# Editing a minibinder against an McjB C-terminal domain protein

A phenylalanine on a target loop is the landmark of this site, an aromatic ring beside a leucine-rich surface bordered by charged residues. The target is a microcin J25-processing protein McjB C-terminal domain-containing protein from Novosphingobium, and the binder has 70 residues. All structures and effects on binding are a prediction model's plausible estimates, not measurements.

Target sequence: MVDRIALQAAGLGDLAGVADKPLVLEPCRWTLPDQACDALNHGGLPLAETARALRQQRSYERALARRGLAPLCDELAVLTVKATPRPIGIDDAAGRLVRGFQFACFLRTAADRCLPRSLALVDLLARRGWRAHAVLGVRQGPFAAHCWVQAGRMVLNDTPEAVACFTPILAQ

Starting binder: SVDFGMDMIILNYISDTIDRMSKPALKRQLKRIKKMRKFLKEEFPDNKEGKKVAKKAKKVIKQLKEKLNS

Predicted starting complex, target first:
């Protein structure tokens, strides 16, 4: 699946012959985000969205354990393709979801996992018509992996500074 | 901090998608996973989960080398 999403948008890449589900595990032409999401710092506590975030994160935790990442990425690609890149407002449906996931992260403490959280947020945003991507990045020295959600140049569930040290290897 | 679950997910993903990768991508993943395995063996030699991930990394390294030679 793509990096490949970015390469598809550009009409280039090594995706020839791969139907609708290109994947990337390489340094990609994915642009690292340089904008924070204003919704993270505004508005009230979105109780319904926080509850939804907790439920969806658990669903993705179970699915990752049972099925692995590849089929989930393939399924998310179908949802994401139907969504559009559109602005995320401070208190529209997307902004409230973003804040809900922020509060869900605080409630989960040490049990929180960035990959299920990111996949769940992409899923829920896509179902509401907002296109975003879960980006898996890695760094060396020492080795670490991290996952965040990005819409265009905006990171939705982290800061631009925090993700800047990672090299994207997969975008969904 | 080290997330052995994330490392395992990455390794399984590479294994599941190896036939979709270009030759340059295979080479980059091989280099990356060799470094992952070295780090795990150096920093977590007695950790049960670290050993499990390192063992999987060894298998994935073998798969990558075989694919590069096919």
């Amino acid at each position: 699946m793509v990096d490949r999403i970015a390469l598809q948008a550009a009409g280039l890449g090594d995706l020839a012959g791969v139907a609708d589900k290109p994947l990337v595990l390489e340094p990609c032409r994915w642009t690292l985000p340089d904008q924070a999401c204003d919704a993270l710092n505004h508005g009230g506590l979105p109780l319904a969205e926080t509850a939804r975030a907790l439920r969806q994160q658990r669903s993705y935790e179970r699915a990752l354990a049972r099925r692995g990442l590849a089929p989930l990425c393939d399924e998310l690609a179908v949802l994401t393709v139907k969504a559009t890149p559109r602005p995320i407002g401070i208190d529209d449906a997307a902004g409230r979801l973003v804040r809900g996931f922020q509060f869900a992260c605080f409630l989960r403490t040490a049990a929180d996992r960035c990959l299920p959280r990111s996949l769940a947020l992409v899923d829920l945003l896509a179902r509401r018509g907002w296109r975003a991507h879960a980006v898996l990045g890695v760094r060396q020295g020492p080795f670490a992996a991290h996952c965040w959600v990005q819409a265009g140049r905006m990171v939705l569930n982290d800061t631009p500074e925090a993700v800047a040290c990672f090299t994207p290897i997969l975008a969904q | 901090s080290v997330d052995f679950g994330m490392d395992m997910i990455i390794l399984n993903y590479i294994s599941d998608t190896i036939d979709r990768m270009s030759k340059p991508a295979l080479k980059r993943q091989l280099k990356r996973i060799k470094k992952m395995r070295k780090f795990l063996k150096e920093e977590f030699p007695d950790n049960k989960e670290g050993k499990k991930v390192a063992k999987k990394a060894k298998k994935v390294i073998k798969q990558l080398k075989e694919k590069l030679n096919s």

The binder's first helix lies along target Leu69, Leu115 and Leu136, while both its first and second helices reach the landmark, Phe143. Each candidate is compared with the baseline, the best design so far. Edits always name binder residues and arrive together, so individual effects can only be inferred.

## A25P/R28V/R32E

In the second helix, Ala25 grazes target Leu25 and Glu26, Arg28 forms a salt bridge with that glutamate, and Arg32 rests on target Phe143. The candidate is predicted to impair binding. The binder sits differently, and none of the replacements holds a contact. Proline may also strain the helix.

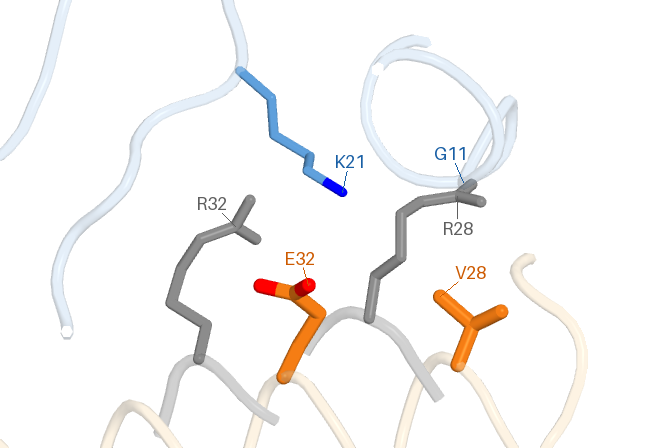
R32E and R28V with target Gly11 and Lys21, showing old side chains in gray, new ones in orange and target residues in blue. Only one of the repeated predictions is pictured each time, with dashes for its possible hydrogen bonds; the description keeps to bonds found in a majority of the models.

## Y13L/S22N/R32M

Tyr13 lies among target Leu23, Leu25, Leu69, Ala70 and Leu170, Ser22 brushes target Glu26, and Arg32 meets target Phe143. By the score, this candidate is far inferior. The model cannot place it reliably, so contacts offer no explanation.

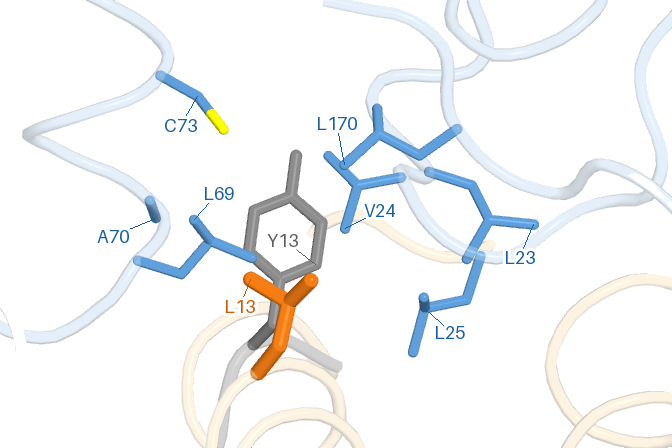
Y13L with target Leu25, Leu69, Ala70 and Leu170.

## D7M/I9T/K27E

Asp7 sits against target Phe143, Ile9 touches target Leu69 and Leu115, and Lys27 has no lasting partner. These edits are predicted to be helpful and enter the baseline. Met7 and Thr9 keep the same neighbors, and Glu27 stays unengaged. Nonpolar methionine probably suits the aromatic ring better than a carboxylate does.

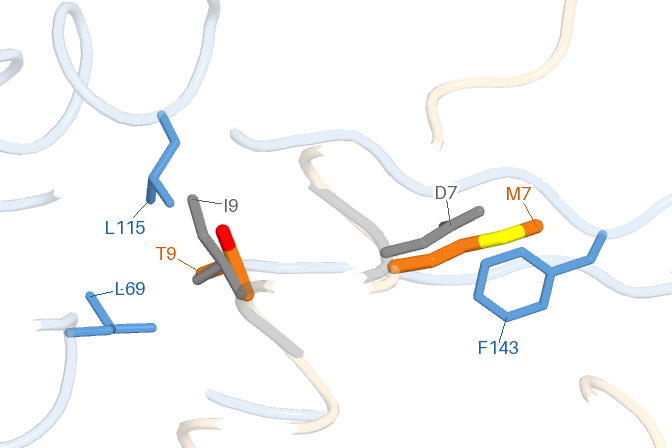
I9T and D7M with target Leu69, Leu115 and Phe143.

## D3E/Y13E/Q29E

Asp3 forms a salt bridge with target Arg113, Tyr13 covers the patch around target Leu69, and Gln29 leans on target Leu25. The combination is predicted to be very harmful. No dependable pose emerges, though burying new charges among leucines is a plausible cost.

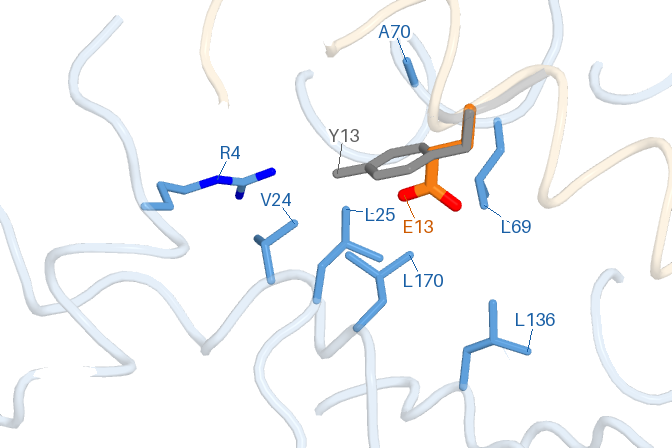
Y13E, superimposed, with target Leu25, Leu69 and Leu170.

## T9M/Y13I/R32F

Thr9 and Tyr13 share target Leu69, while Arg32 now rests on target Ile169. Binding is predicted to be severely impaired. The placement is too uncertain to say why, but adding hydrophobic side chains evidently does not guarantee a fit.

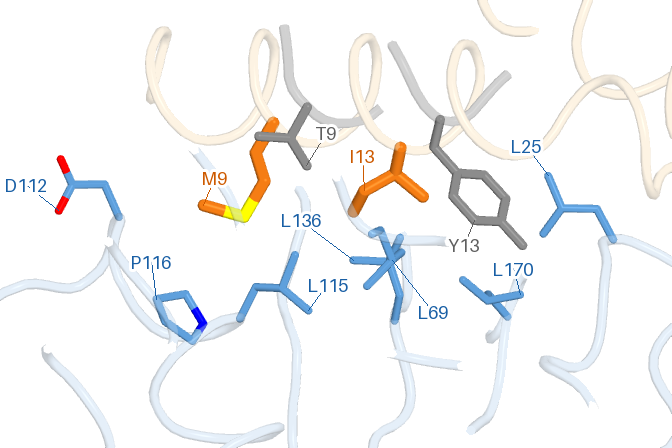
Y13I and T9M with target Leu69, Leu115 and Leu170.

## G5W/M21V/F39L

Gly5 skims target Arg113, Met21 touches target Leu25, and Phe39 lies against target Pro142 and Phe143. The result is much inferior by the score. Trp5 reaches target Leu64, Arg113, Leu115 and Pro116, but the binder moves. Val21 has no partner, Leu39 loses the proline, and Met6 leaves target Leu136. The bulky indole may gain its contacts by displacing others.

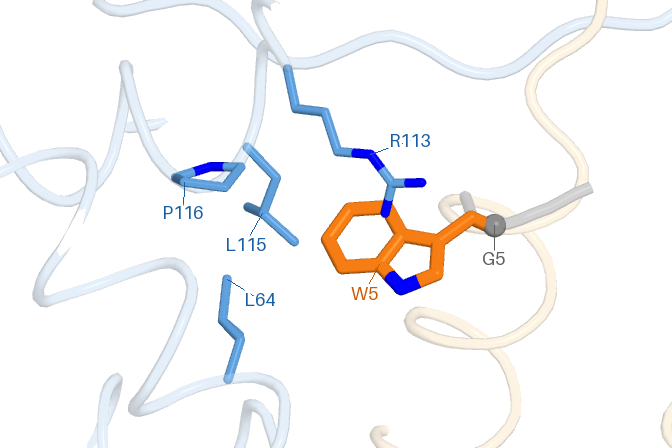
G5W with target Leu64, Arg113, Leu115 and Pro116.

## R28K/R32F/M36Y

Arg28 now only grazes target Leu25 through Pro27, Arg32 touches target Ile169, and Met36 meets target Phe143. The prediction is that these edits are harmful. Lys28 makes no stable contact, while Phe32 and Tyr36 both meet target Phe143. Crowding that ring may explain why the binder shifts and Phe39 loses target Pro142.

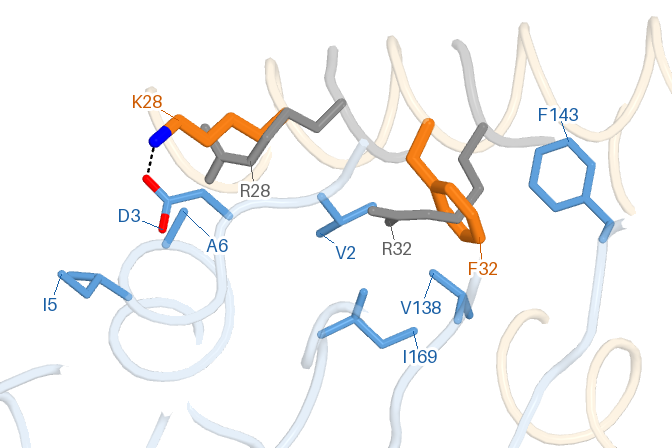
R28K and R32F with target Val138, Phe143 and Ile169.

## D3I/G5Q/S22F

Asp3 pairs with target Arg113, Gly5 passes close to it, and Ser22 has no consistent partner. The candidate is predicted to impair binding greatly. Its pose is unreliable, though isoleucine certainly cannot supply aspartate's charge.

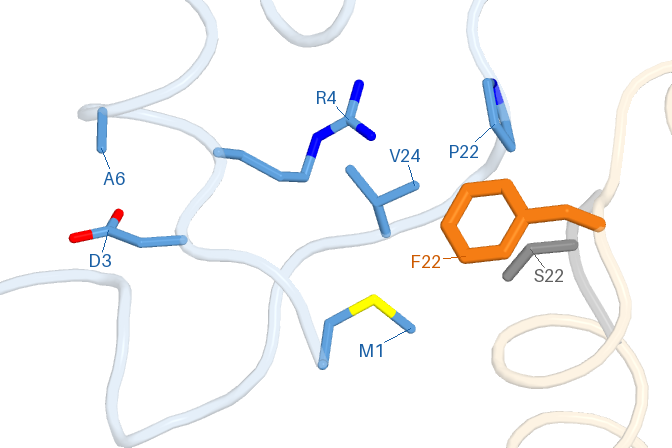
S22F with target Arg4, Pro22 and Val24.

## D3M/S22F/Q29W

Asp3 holds target Arg113, Ser22 is unengaged, and Gln29 touches target Leu25. The score rates this set far inferior, and the model finds no convincing placement. As in the previous candidate, a lost charge accompanies a bulky loop residue, so the two cannot be separated.

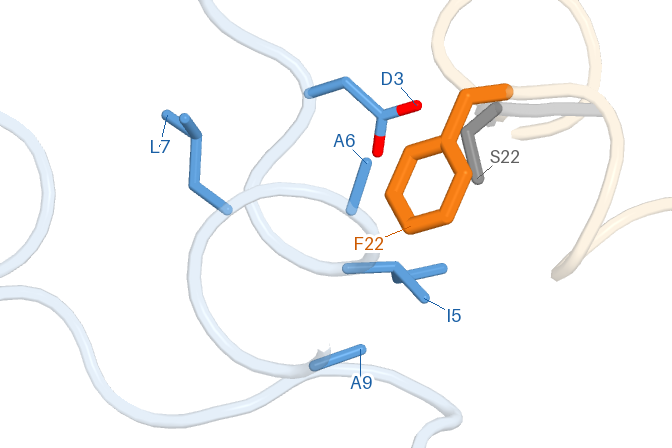
S22F, superimposed, with target Ile5, Ala6 and Leu7.

## M7D/I14A/R32K

Met7 rests on target Phe143, Ile14 brushes target Leu25, and Arg32 touches target Ile169. A strongly harmful effect is predicted. Asp7 only skims the ring, Ala14 loses contact, and Lys32 turns to target Glu26. As the binder shifts, Met36 also leaves target Phe143. This fits a preference for nonpolar cover on that ring.

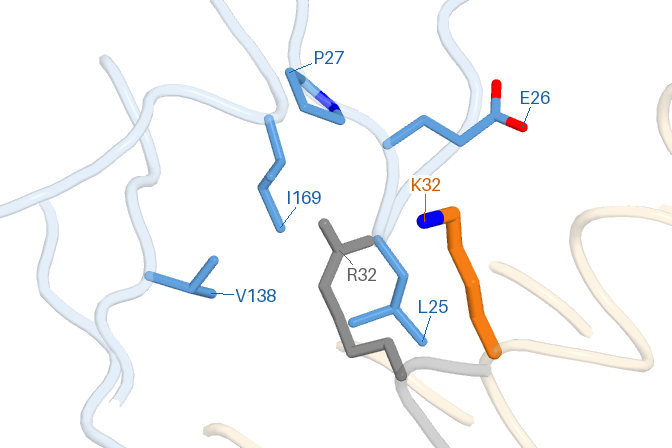
R32K with target Glu26, Val138 and Ile169.

## D3L/I10V/A25N

Asp3 pairs with target Arg113, Ile10 sits on target Leu136, and Ala25 has no firm contact. These edits are predicted to impair binding substantially. In a shifted pose, Leu3 moves to target Val138 and Phe143, Val10 merely grazes target Leu170, and Asn25 finds nothing. Losing the charge pair and shortening residue 10 may unseat the first helix.

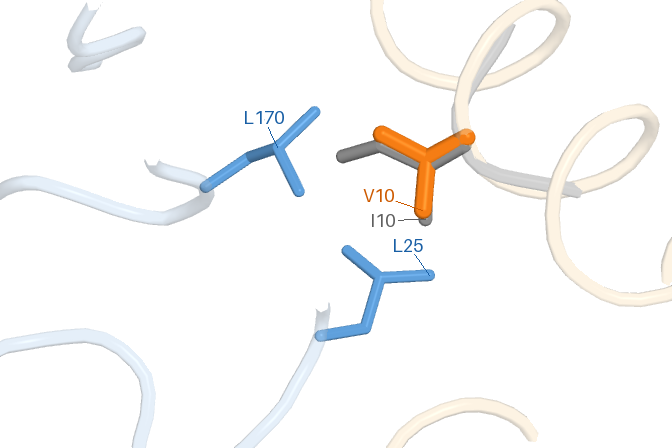
I10V with target Leu25 and Leu170.

## G5M/Y13T/Q29M

Gly5 skims target Arg113, Tyr13 spans target Leu25, Leu69, Ala70 and Leu170, and Gln29 touches target Leu25. The edits are predicted to be harmless but bring no gain, so the baseline stays. Met5 remains peripheral, Thr13 makes only light contact, and Met29 reaches target Ile169. Tyrosine thus appears replaceable, although the methionine contact may be compensating.

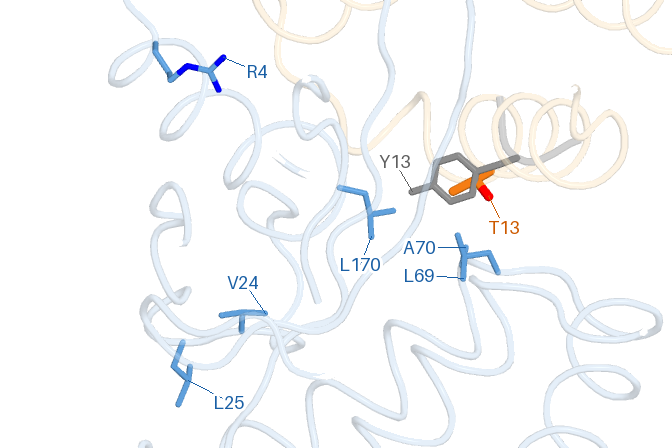
Y13T with target Leu25, Leu69, Ala70 and Leu170.

## T9N/A25R/R28W

Thr9 touches target Leu69 and Leu115, Ala25 is unengaged, and Arg28 lightly meets the target loop around Glu26. This candidate is inferior by the score. Asn9 loses target Leu69, Arg25 reaches target Leu23, and Trp28 finds target Ala10 and Ile169. The larger side chains may push the binder into a poorer position.

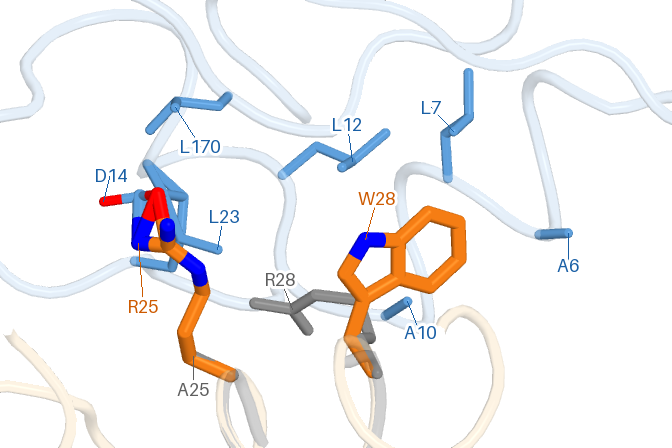
R28W and A25R with target Ala10 and Leu23.

## R20H/M21S/K35Q

Arg20 forms a salt bridge with target Asp74, Met21 touches target Leu25, and Lys35 brushes target Gln140. The set is predicted to be markedly harmful. Gln35 gains a hydrogen bond to that glutamine, but His20 and Ser21 hold nothing. The likely cost is releasing this end of the interface with no replacement nearby.

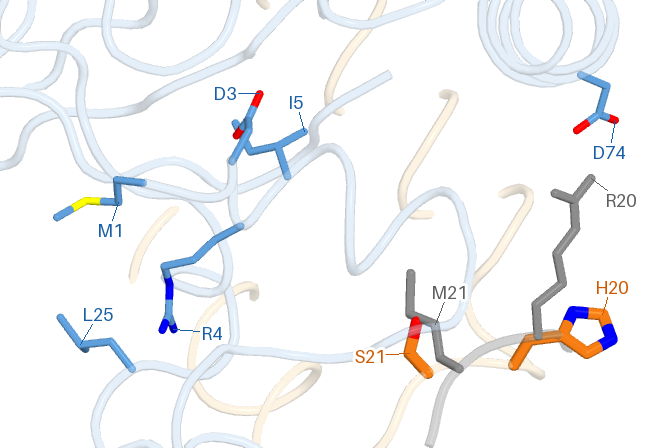
R20H and M21S with target Leu25 and Asp74.

## A25L/R28D/K35G

Ala25 lacks a regular partner, Arg28 grazes target Leu25 through Pro27, and Lys35 brushes target Gln140. The candidate is predicted to improve binding and becomes the baseline. The new leucine nestles against target Leu25, Glu26 and Pro27, while Asp28 and Gly35 touch only lightly. The binder shifts, giving up the Arg20 salt bridge and the Met21 contact, but Ser22 now hydrogen-bonds to the target loop. A closer fit there probably repays those losses.

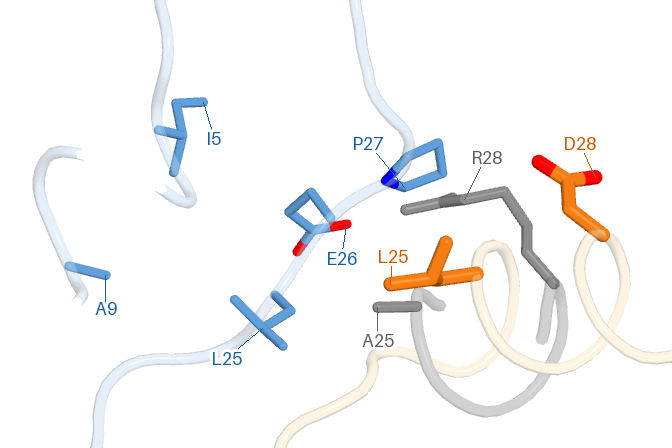
A25L and R28D with target Leu25, Glu26 and Pro27.

## S22R/D28H/F39I

Ser22 hydrogen-bonds to target Glu26 and the backbone of target Leu25, Asp28 skims target Pro27, and Phe39 covers target Pro142 and Phe143. By the score, the candidate is greatly inferior. Arg22 gains a salt bridge to the glutamate but loses the backbone bonds, His28 disengages, and Ile39 loses the proline. A long charged side chain seems a poor substitute for serine's close fit.

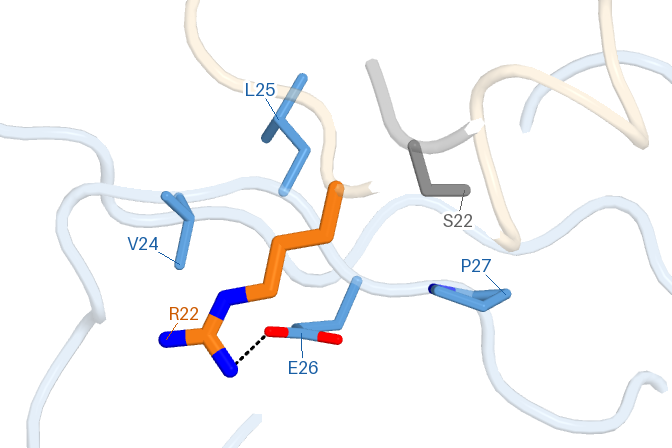
S22R with target Val24, Leu25, Glu26 and Pro27.

## What this target wants

The best design carries D7M/I9T/K27E and A25L/R28D/K35G. It is far superior to the start by the score, with a confidently modelled interface.

Final binder: SVDFGMMMTILNYISDTIDRMSKPLLEDQLKRIKGMRKFLKEEFPDNKEGKKVAKKAKKVIKQLKEKLNS

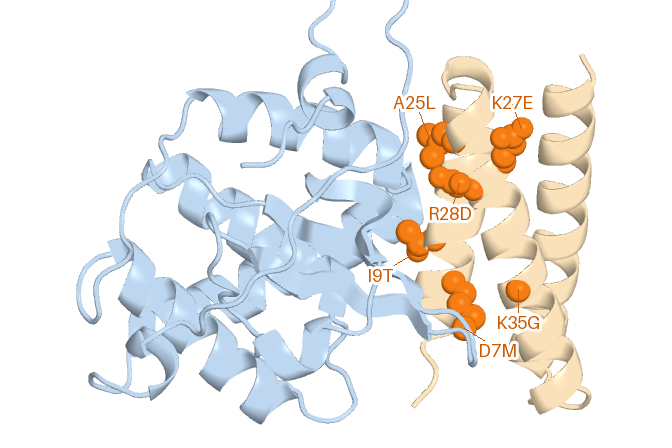
The final complex, with the target pale blue, the binder pale orange and changed side chains as orange spheres.

The predictions favor nonpolar cover for the target's Pro142 and Phe143, supplied by binder Met7, Met36 and Phe39. Along the first helix, Met6 and Ile10 provide hydrophobic contact with target Leu136, and compact Thr9 fits against target Leu69 and Leu115. Tyr13 covers target Leu69, Ala70 and Leu170, although threonine is tolerated in one combination.

At the target's Leu25 to Pro27 loop, the predictions favor a small hydrogen-bonding serine at binder position 22, leucine at 25 and backbone pairing from Arg20. Binder Arg32 lies against target Val138 and Ile169. Every candidate replacing Asp3, Ser22, Arg32 or Phe39 is inferior by the score, though none isolates the edit and Asp3 is not among the final contacts.

The predictions argue against charge beside the target's leucines or Phe143, and against bulky additions that win new contacts by displacing established ones.